# Exploring a nanobody against a Marinobacter WGR domain

The target is a WGR domain from Marinobacter: MKLHYFHGRGPLRELVMALEDHRIELHIRPVGEGLWGLVALAGPERGRPDGQFCRGPWKTQARAESVLRSVAGTMMGKGYEPCPGDYVVWSVVAQRLARTIGAAGEAQAVTPDADADPFQPLV

The starting nanobody, numbered sequentially along its chain like the target: EVQLVESGGGLVQAGGSLRLSCAASGRTSSISLMGWFRQAPGKERTFVARIRWSDGSTYYADSVKGRFTISRDNAKNTVYLQMNSLKPEDTAIYYCAAHLKGQRKPGFNYWGQGTQVTVSS

Every structure and binding outcome here comes from computation, not from experimental measurement.

## 1. What does F108W do in CDR3?

Prediction: F108W makes the nanobody less likely to bind, by the model. In the starting design, our first parent, binder F108 rests against target K78, whose long side chain offers some nonpolar surface. With tryptophan there, the model finds no reliable bound arrangement. The larger double ring may fit this spot poorly, and the parent stays.

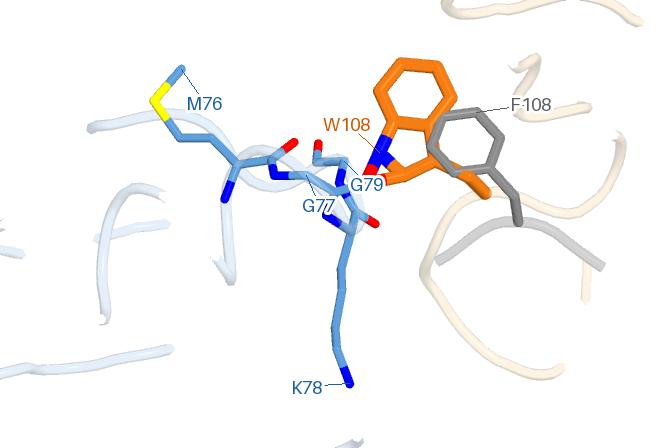
F108W beside target M76, G77, K78 and G79, with the old side chain in gray, the new one in orange and target residues in blue. Here and below, any dashes link polar atoms that lie close in one sampled model; the text follows the consensus of the predictions, so the two can differ.

## 2. How does S32K+Y59L fare?

Prediction: S32K+Y59L is computed to be strongly unfavorable. In the parent, S32 in CDR1 only grazes target E20, while Y59 in CDR2 lies against target M1 and M76. The candidate cannot be placed with confidence. Lysine could in principle pair with the glutamate, and leucine remains hydrophobic, but it lacks tyrosine's broad ring. Either substitution could be responsible.

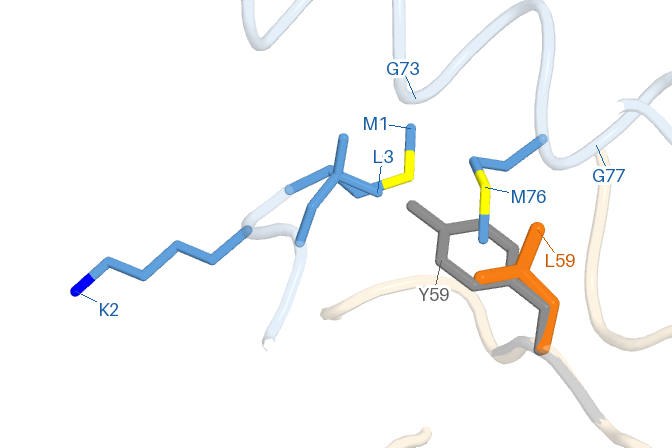
Y59L overlaid on the parent's pose, near target M1, G73, M76 and G77.

## 3. What happens with S57L in CDR2?

Prediction: S57L is predicted to boost binding. Binder S57 donates a hydrogen bond to target E81, whereas leucine packs against that residue, plausibly along the carbon stem of its side chain. Elsewhere, framework F37 gains contact with target A114, and binder R52 gives up its salt bridge and packing with E81 and its hydrogen bond to the target G79 backbone.

The new packing seems to outweigh those losses, a reminder that a charged residue can take a nonpolar neighbor. This candidate becomes the parent.

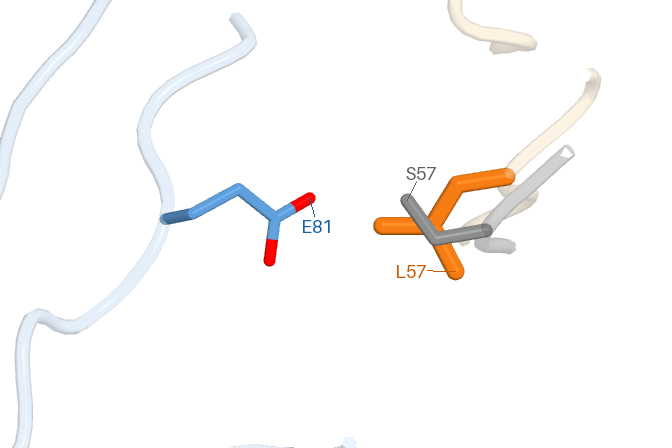
S57L next to target E81.

## 4. What is the effect of F108L?

Prediction: With F108L, predicted affinity decreases sharply. The parent's CDR3 phenylalanine meets target K78, but the leucine candidate has no dependable pose. Since tryptophan also falls short, hydrophobicity alone seems insufficient here: the size and flat shape of the phenyl ring may both matter.

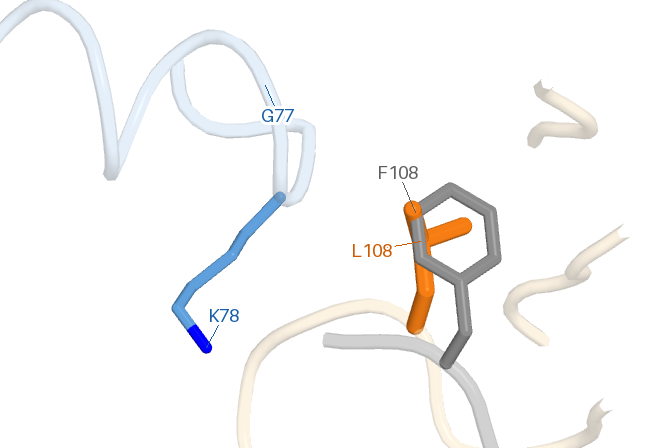
F108L alongside target G77 and K78.

## 5. Where does L33Y+R104I lead?

Prediction: L33Y+R104I is much less likely to bind, by the model. Binder L33 in CDR1 sits against target L19 and G79, and R104 in CDR3 hydrogen-bonds through its backbone to target H22. No convincing complex emerges after the change. Tyrosine might crowd the first site, or branched isoleucine might reshape the loop at the second, but the pair leaves these possibilities unseparated.

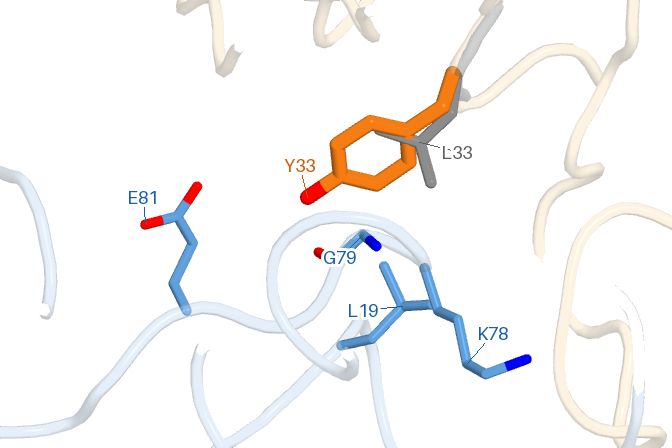
L33Y overlaid on the parent's pose, with target L19, K78, G79 and E81.

## 6. What does L57G change?

Prediction: L57G is predicted to diminish binding. Without a side chain, this CDR2 position loses its packing on target E81 and makes no lasting contact. Binder R52 recovers its salt bridge and packing with E81, yet that apparently does not compensate. Both serine and glycine trail leucine, suggesting that its nonpolar bulk is useful. L57 stays.

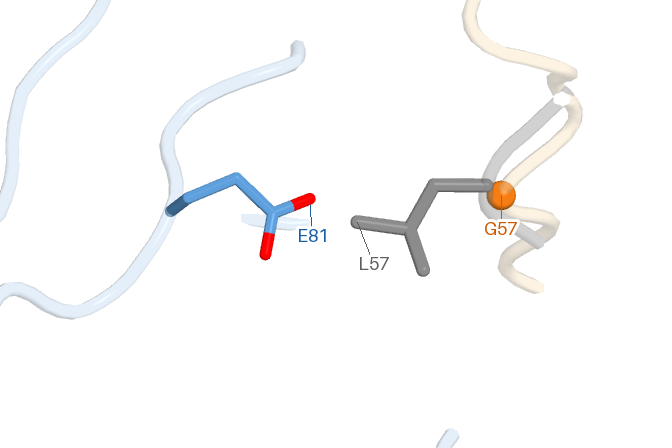
L57G beside target E81.

## 7. How does the model respond to R52N+K101N?

Prediction: Predicted affinity decreases steeply with R52N+K101N. In the parent, R52 in CDR2 just brushes target E81, and K101 in CDR3 does the same with target E20. Such faint contacts do not explain why the candidate lacks a credible pose. One possibility is that removing positive charges weakens longer-range attraction to these acidic residues.

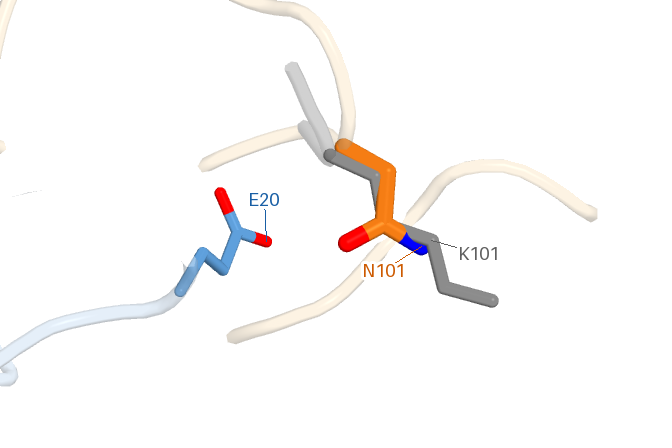
K101N overlaid on the parent's pose, near target E20.

## 8. What comes of R50K+L57V?

Prediction: The CDR2 pair R50K+L57V is computed to be highly unfavorable. Binder R50 forms a salt bridge with target E81, hydrogen-bonds to the M76 backbone and leans on G79, while binder L57 covers E81. The candidate's placement is uncertain.

Both substitutions look conservative. However, lysine keeps the charge without arginine's flat array of hydrogen-bond donors, and valine has less reach than leucine. Either difference could matter.

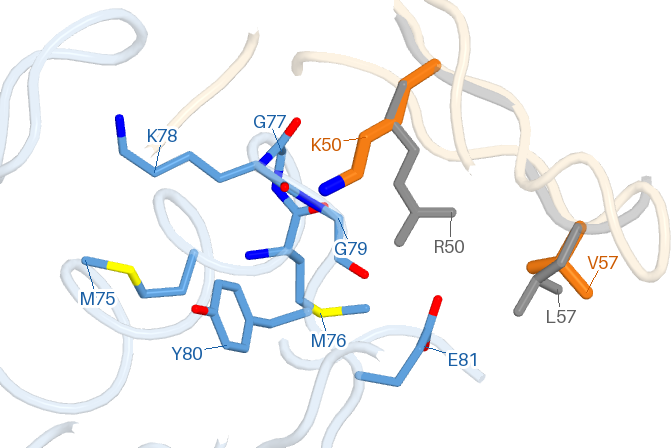
R50K+L57V overlaid on the parent's pose, along target M75 through E81.

## 9. What does Y59H+F108Y do?

Prediction: By the model, Y59H+F108Y leaves the nanobody far less likely to bind. The parent's Y59 in CDR2 now lies across target M76 and G77, and its F108 in CDR3 meets target K78. Both positions keep a ring, but no trustworthy complex results. Histidine is smaller and more polar, and tyrosine adds a hydroxyl to phenylalanine, so either might disturb close packing.

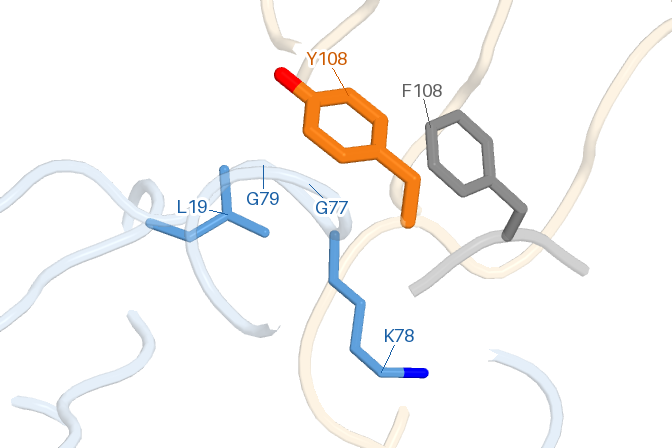
F108Y with target L19, G77, K78 and G79.

## 10. How does R52Y+F108V compare with the parent?

Prediction: R52Y+F108V is predicted to diminish binding greatly. Binder R52 in CDR2 has only a marginal contact with target E81, whereas F108 in CDR3 packs against target K78. The model cannot settle on a pose for this candidate. The single substitutions at 108 make the small, branched valine a reasonable suspect, though losing the charge at 52 may contribute.

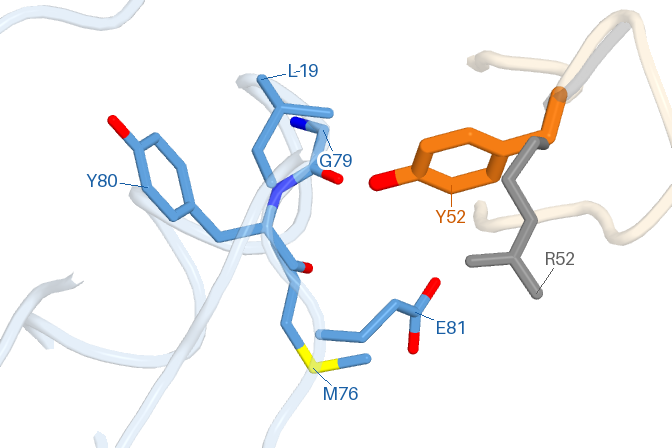
R52Y overlaid on the parent's pose, near target L19, M76, G79, Y80 and E81.

## 11. What follows from Y59E+K105T?

Prediction: For Y59E+K105T, predicted affinity decreases by a wide margin. Binder Y59 in CDR2 covers target M76 and G77, while K105 in CDR3 scarcely reaches target D117. The candidate yields no reliable binding geometry. Glutamate is probably a poor replacement for a packing ring, and both substitutions make the binder more negative opposite a site rich in acidic residues.

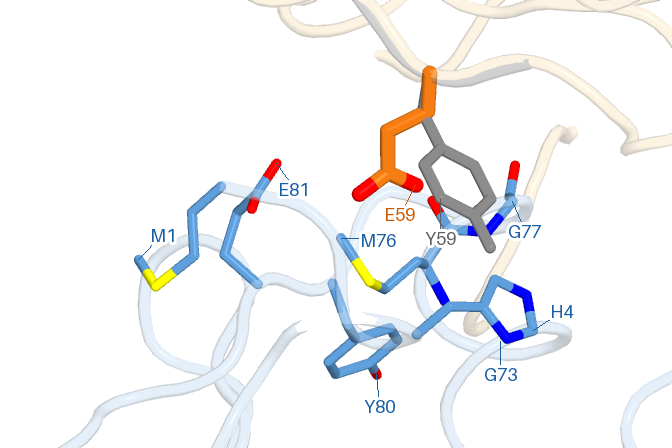
Y59E overlaid on the parent's pose, with target residues including M76, G77 and E81.

## 12. What is the result of W53T+G102Y?

Prediction: W53T+G102Y is more likely to bind, by the model. In CDR3, G102 offers only a backbone hydrogen bond to target E20. Tyrosine keeps that bond and adds packing against target E20 and D21. Binder position 53, in CDR2, has no persistent target contact as either tryptophan or threonine.

The added ring surface is the more visible explanation, but neither substitution is tested alone, so an indirect effect of W53T remains possible. Both pass into the new parent.

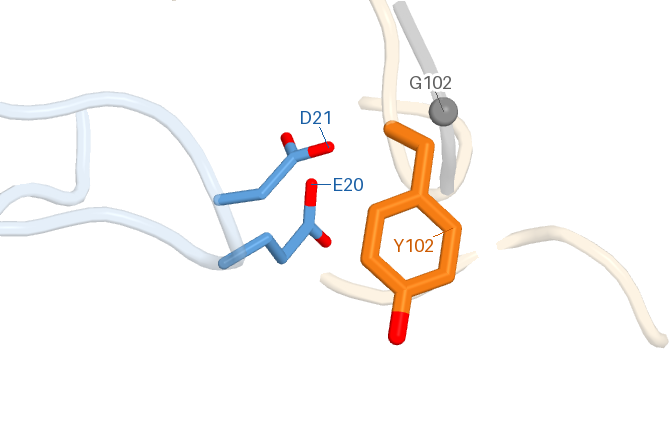
G102Y beside target E20 and D21.

## 13. What does R50N do in CDR2?

Prediction: R50N is computed to be very unfavorable. The parent's arginine ties together the target M76 backbone, G79 and the charge of E81. With asparagine, the model loses confidence in the complex. An amide can still form hydrogen bonds, but this one is neutral and probably too short to span the same partners.

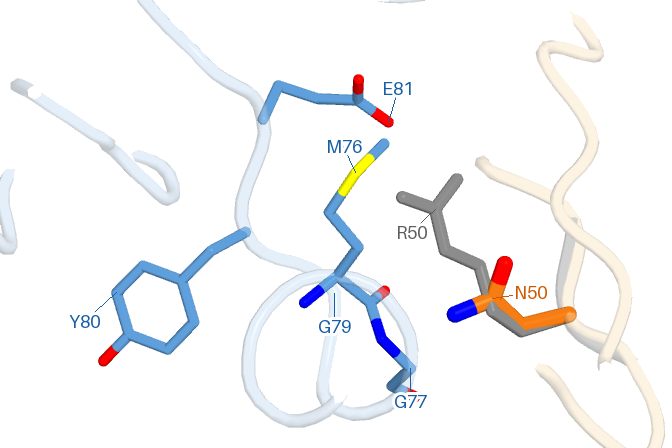
R50N overlaid on the parent's pose, facing target M76, G77, G79, Y80 and E81.

## 14. What about R50F?

Prediction: R50F is predicted to diminish binding severely. Phenylalanine supplies bulk in CDR2, but its side chain can reproduce neither the salt bridge to target E81 nor the hydrogen bond to the target M76 backbone. Again there is no well-defined pose. This suggests that position 50 needs arginine's polar chemistry as well as its size.

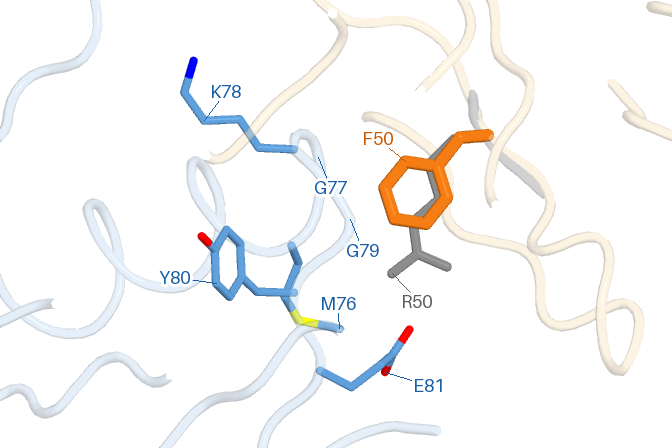
R50F overlaid on the parent's pose, along target M76 through E81.

## 15. How does H99R play out in CDR3?

Prediction: With H99R, predicted affinity increases. Histidine packs against target L19, and arginine preserves that contact while adding a salt bridge to target E20. Binder P106 also gains packing on target H22 and loses it on D117. Arginine seems suited to adjacent hydrophobic and acidic residues, offering a carbon stem to one and a charged tip to the other. This candidate takes over as parent.

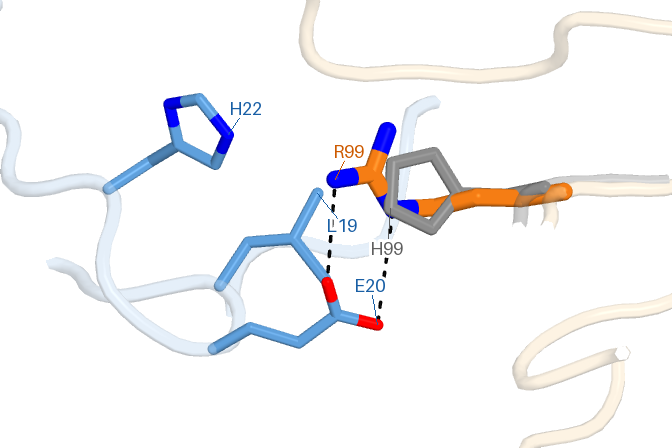
H99R with target L19, E20 and H22.

## 16. What difference does Y59T make?

Prediction: The Y59T candidate is far less likely to bind, by the model. Tyrosine at this CDR2 position spans target M76 and G77, while threonine reaches only M76. Framework contacts also disappear, between binder F37 and target A114 and between binder W111 and target D115. The ring may therefore help set the angle of the whole nanobody, which would fit the losses in the earlier pairs that replace it.

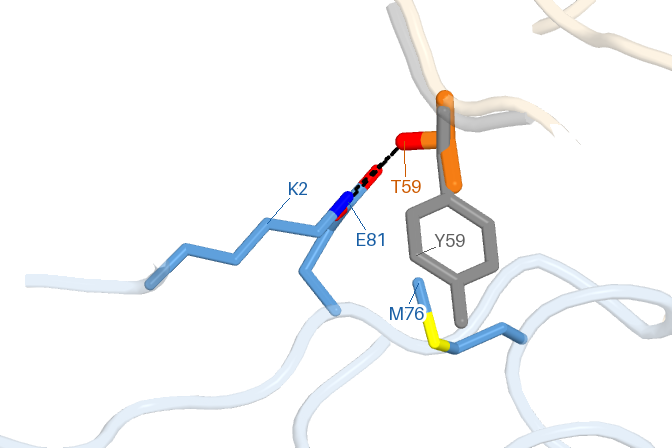
Y59T, with the parent overlaid on the candidate's pose, near target K2, M76 and E81.

## 17. What happens with R50G+L100T?

Prediction: R50G+L100T brings a large decrease in predicted affinity. In this parent, R50 in CDR2 hydrogen-bonds to the backbones of target M76 and Y80 and pairs with E81, while L100 in CDR3 hardly meets target E20. The candidate has no secure placement. Loss of the arginine is the likelier cause, given the other results at 50, although L100T is not assessed separately.

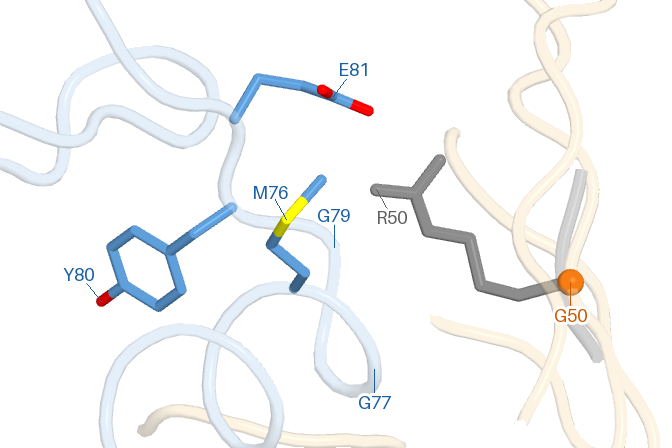
R50G overlaid on the parent's pose, near target M76, G77, G79, Y80 and E81.

## 18. What does S32A do in CDR1?

Prediction: S32A is computed to be unfavorable. The parent's S32 now hydrogen-bonds to target E20, and alanine, lacking the hydroxyl, only skims it. Binder R99 loses its salt bridge to E20 too, and binder F108 loses its packing on target K78. Binder P106 shifts from target H22 back to D117, and binder R50 gains contact with target G77.

The serine may help hold E20 in position for its other partners. The parent is retained.

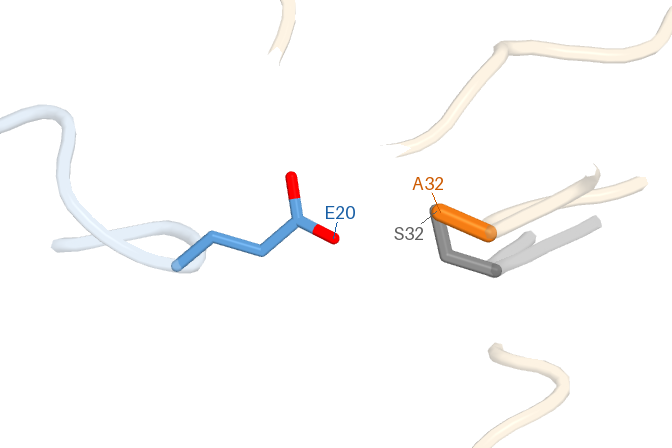
S32A next to target E20.

## What does this target want from a binder?

The best design overall comes from candidate 15 and carries W53T+S57L+H99R+G102Y. It is far more likely to bind than the starting nanobody, by the model, although confidence in its predicted interface is only moderate.

Its sequence: EVQLVESGGGLVQAGGSLRLSCAASGRTSSISLMGWFRQAPGKERTFVARIRTSDGLTYYADSVKGRFTISRDNAKNTVYLQMNSLKPEDTAIYYCAARLKYQRKPGFNYWGQGTQVTVSS

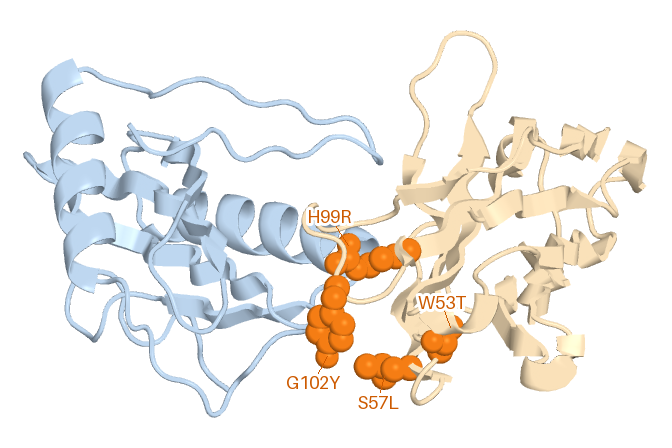
The whole final complex, with the target in pale blue, the binder in pale orange and side chains that differ from the start as orange spheres.

Along target M76 through E81, the predictions favor a long, positively charged hydrogen-bond donor supported by well-fitted packing residues. Binder R50 engages both the target backbone and E81. Tyrosine at binder position 59 covers M76 and G77, phenylalanine at 108 meets K78, and leucine at 57 lies against E81. Binder L33 and F47 add contacts with target G79 and G77, respectively.

Along target L19 through H22, they favor surrounding E20 with complementary binder groups: a serine hydroxyl at 32, an arginine at 99 and, with the caveat that it arrives alongside W53T, a tyrosine ring at 102. The backbones of binder Q103 and R104 hold target H22, and binder P106 packs against H22 and Y80. Framework F37, R45 and W111 reach target A114 and D115, though no substitution probes them directly.

The predictions argue against replacing binder R50, shrinking Y59, swapping F108 for a larger ring or an aliphatic side chain, or stripping the side chain from L57 or the hydroxyl from S32. Paired substitutions also suggest caution about removing positive charge near this acidic surface. What they favor is keeping R50, Y59 and F108 intact while adding packing or a complementary charge around target E20 and E81.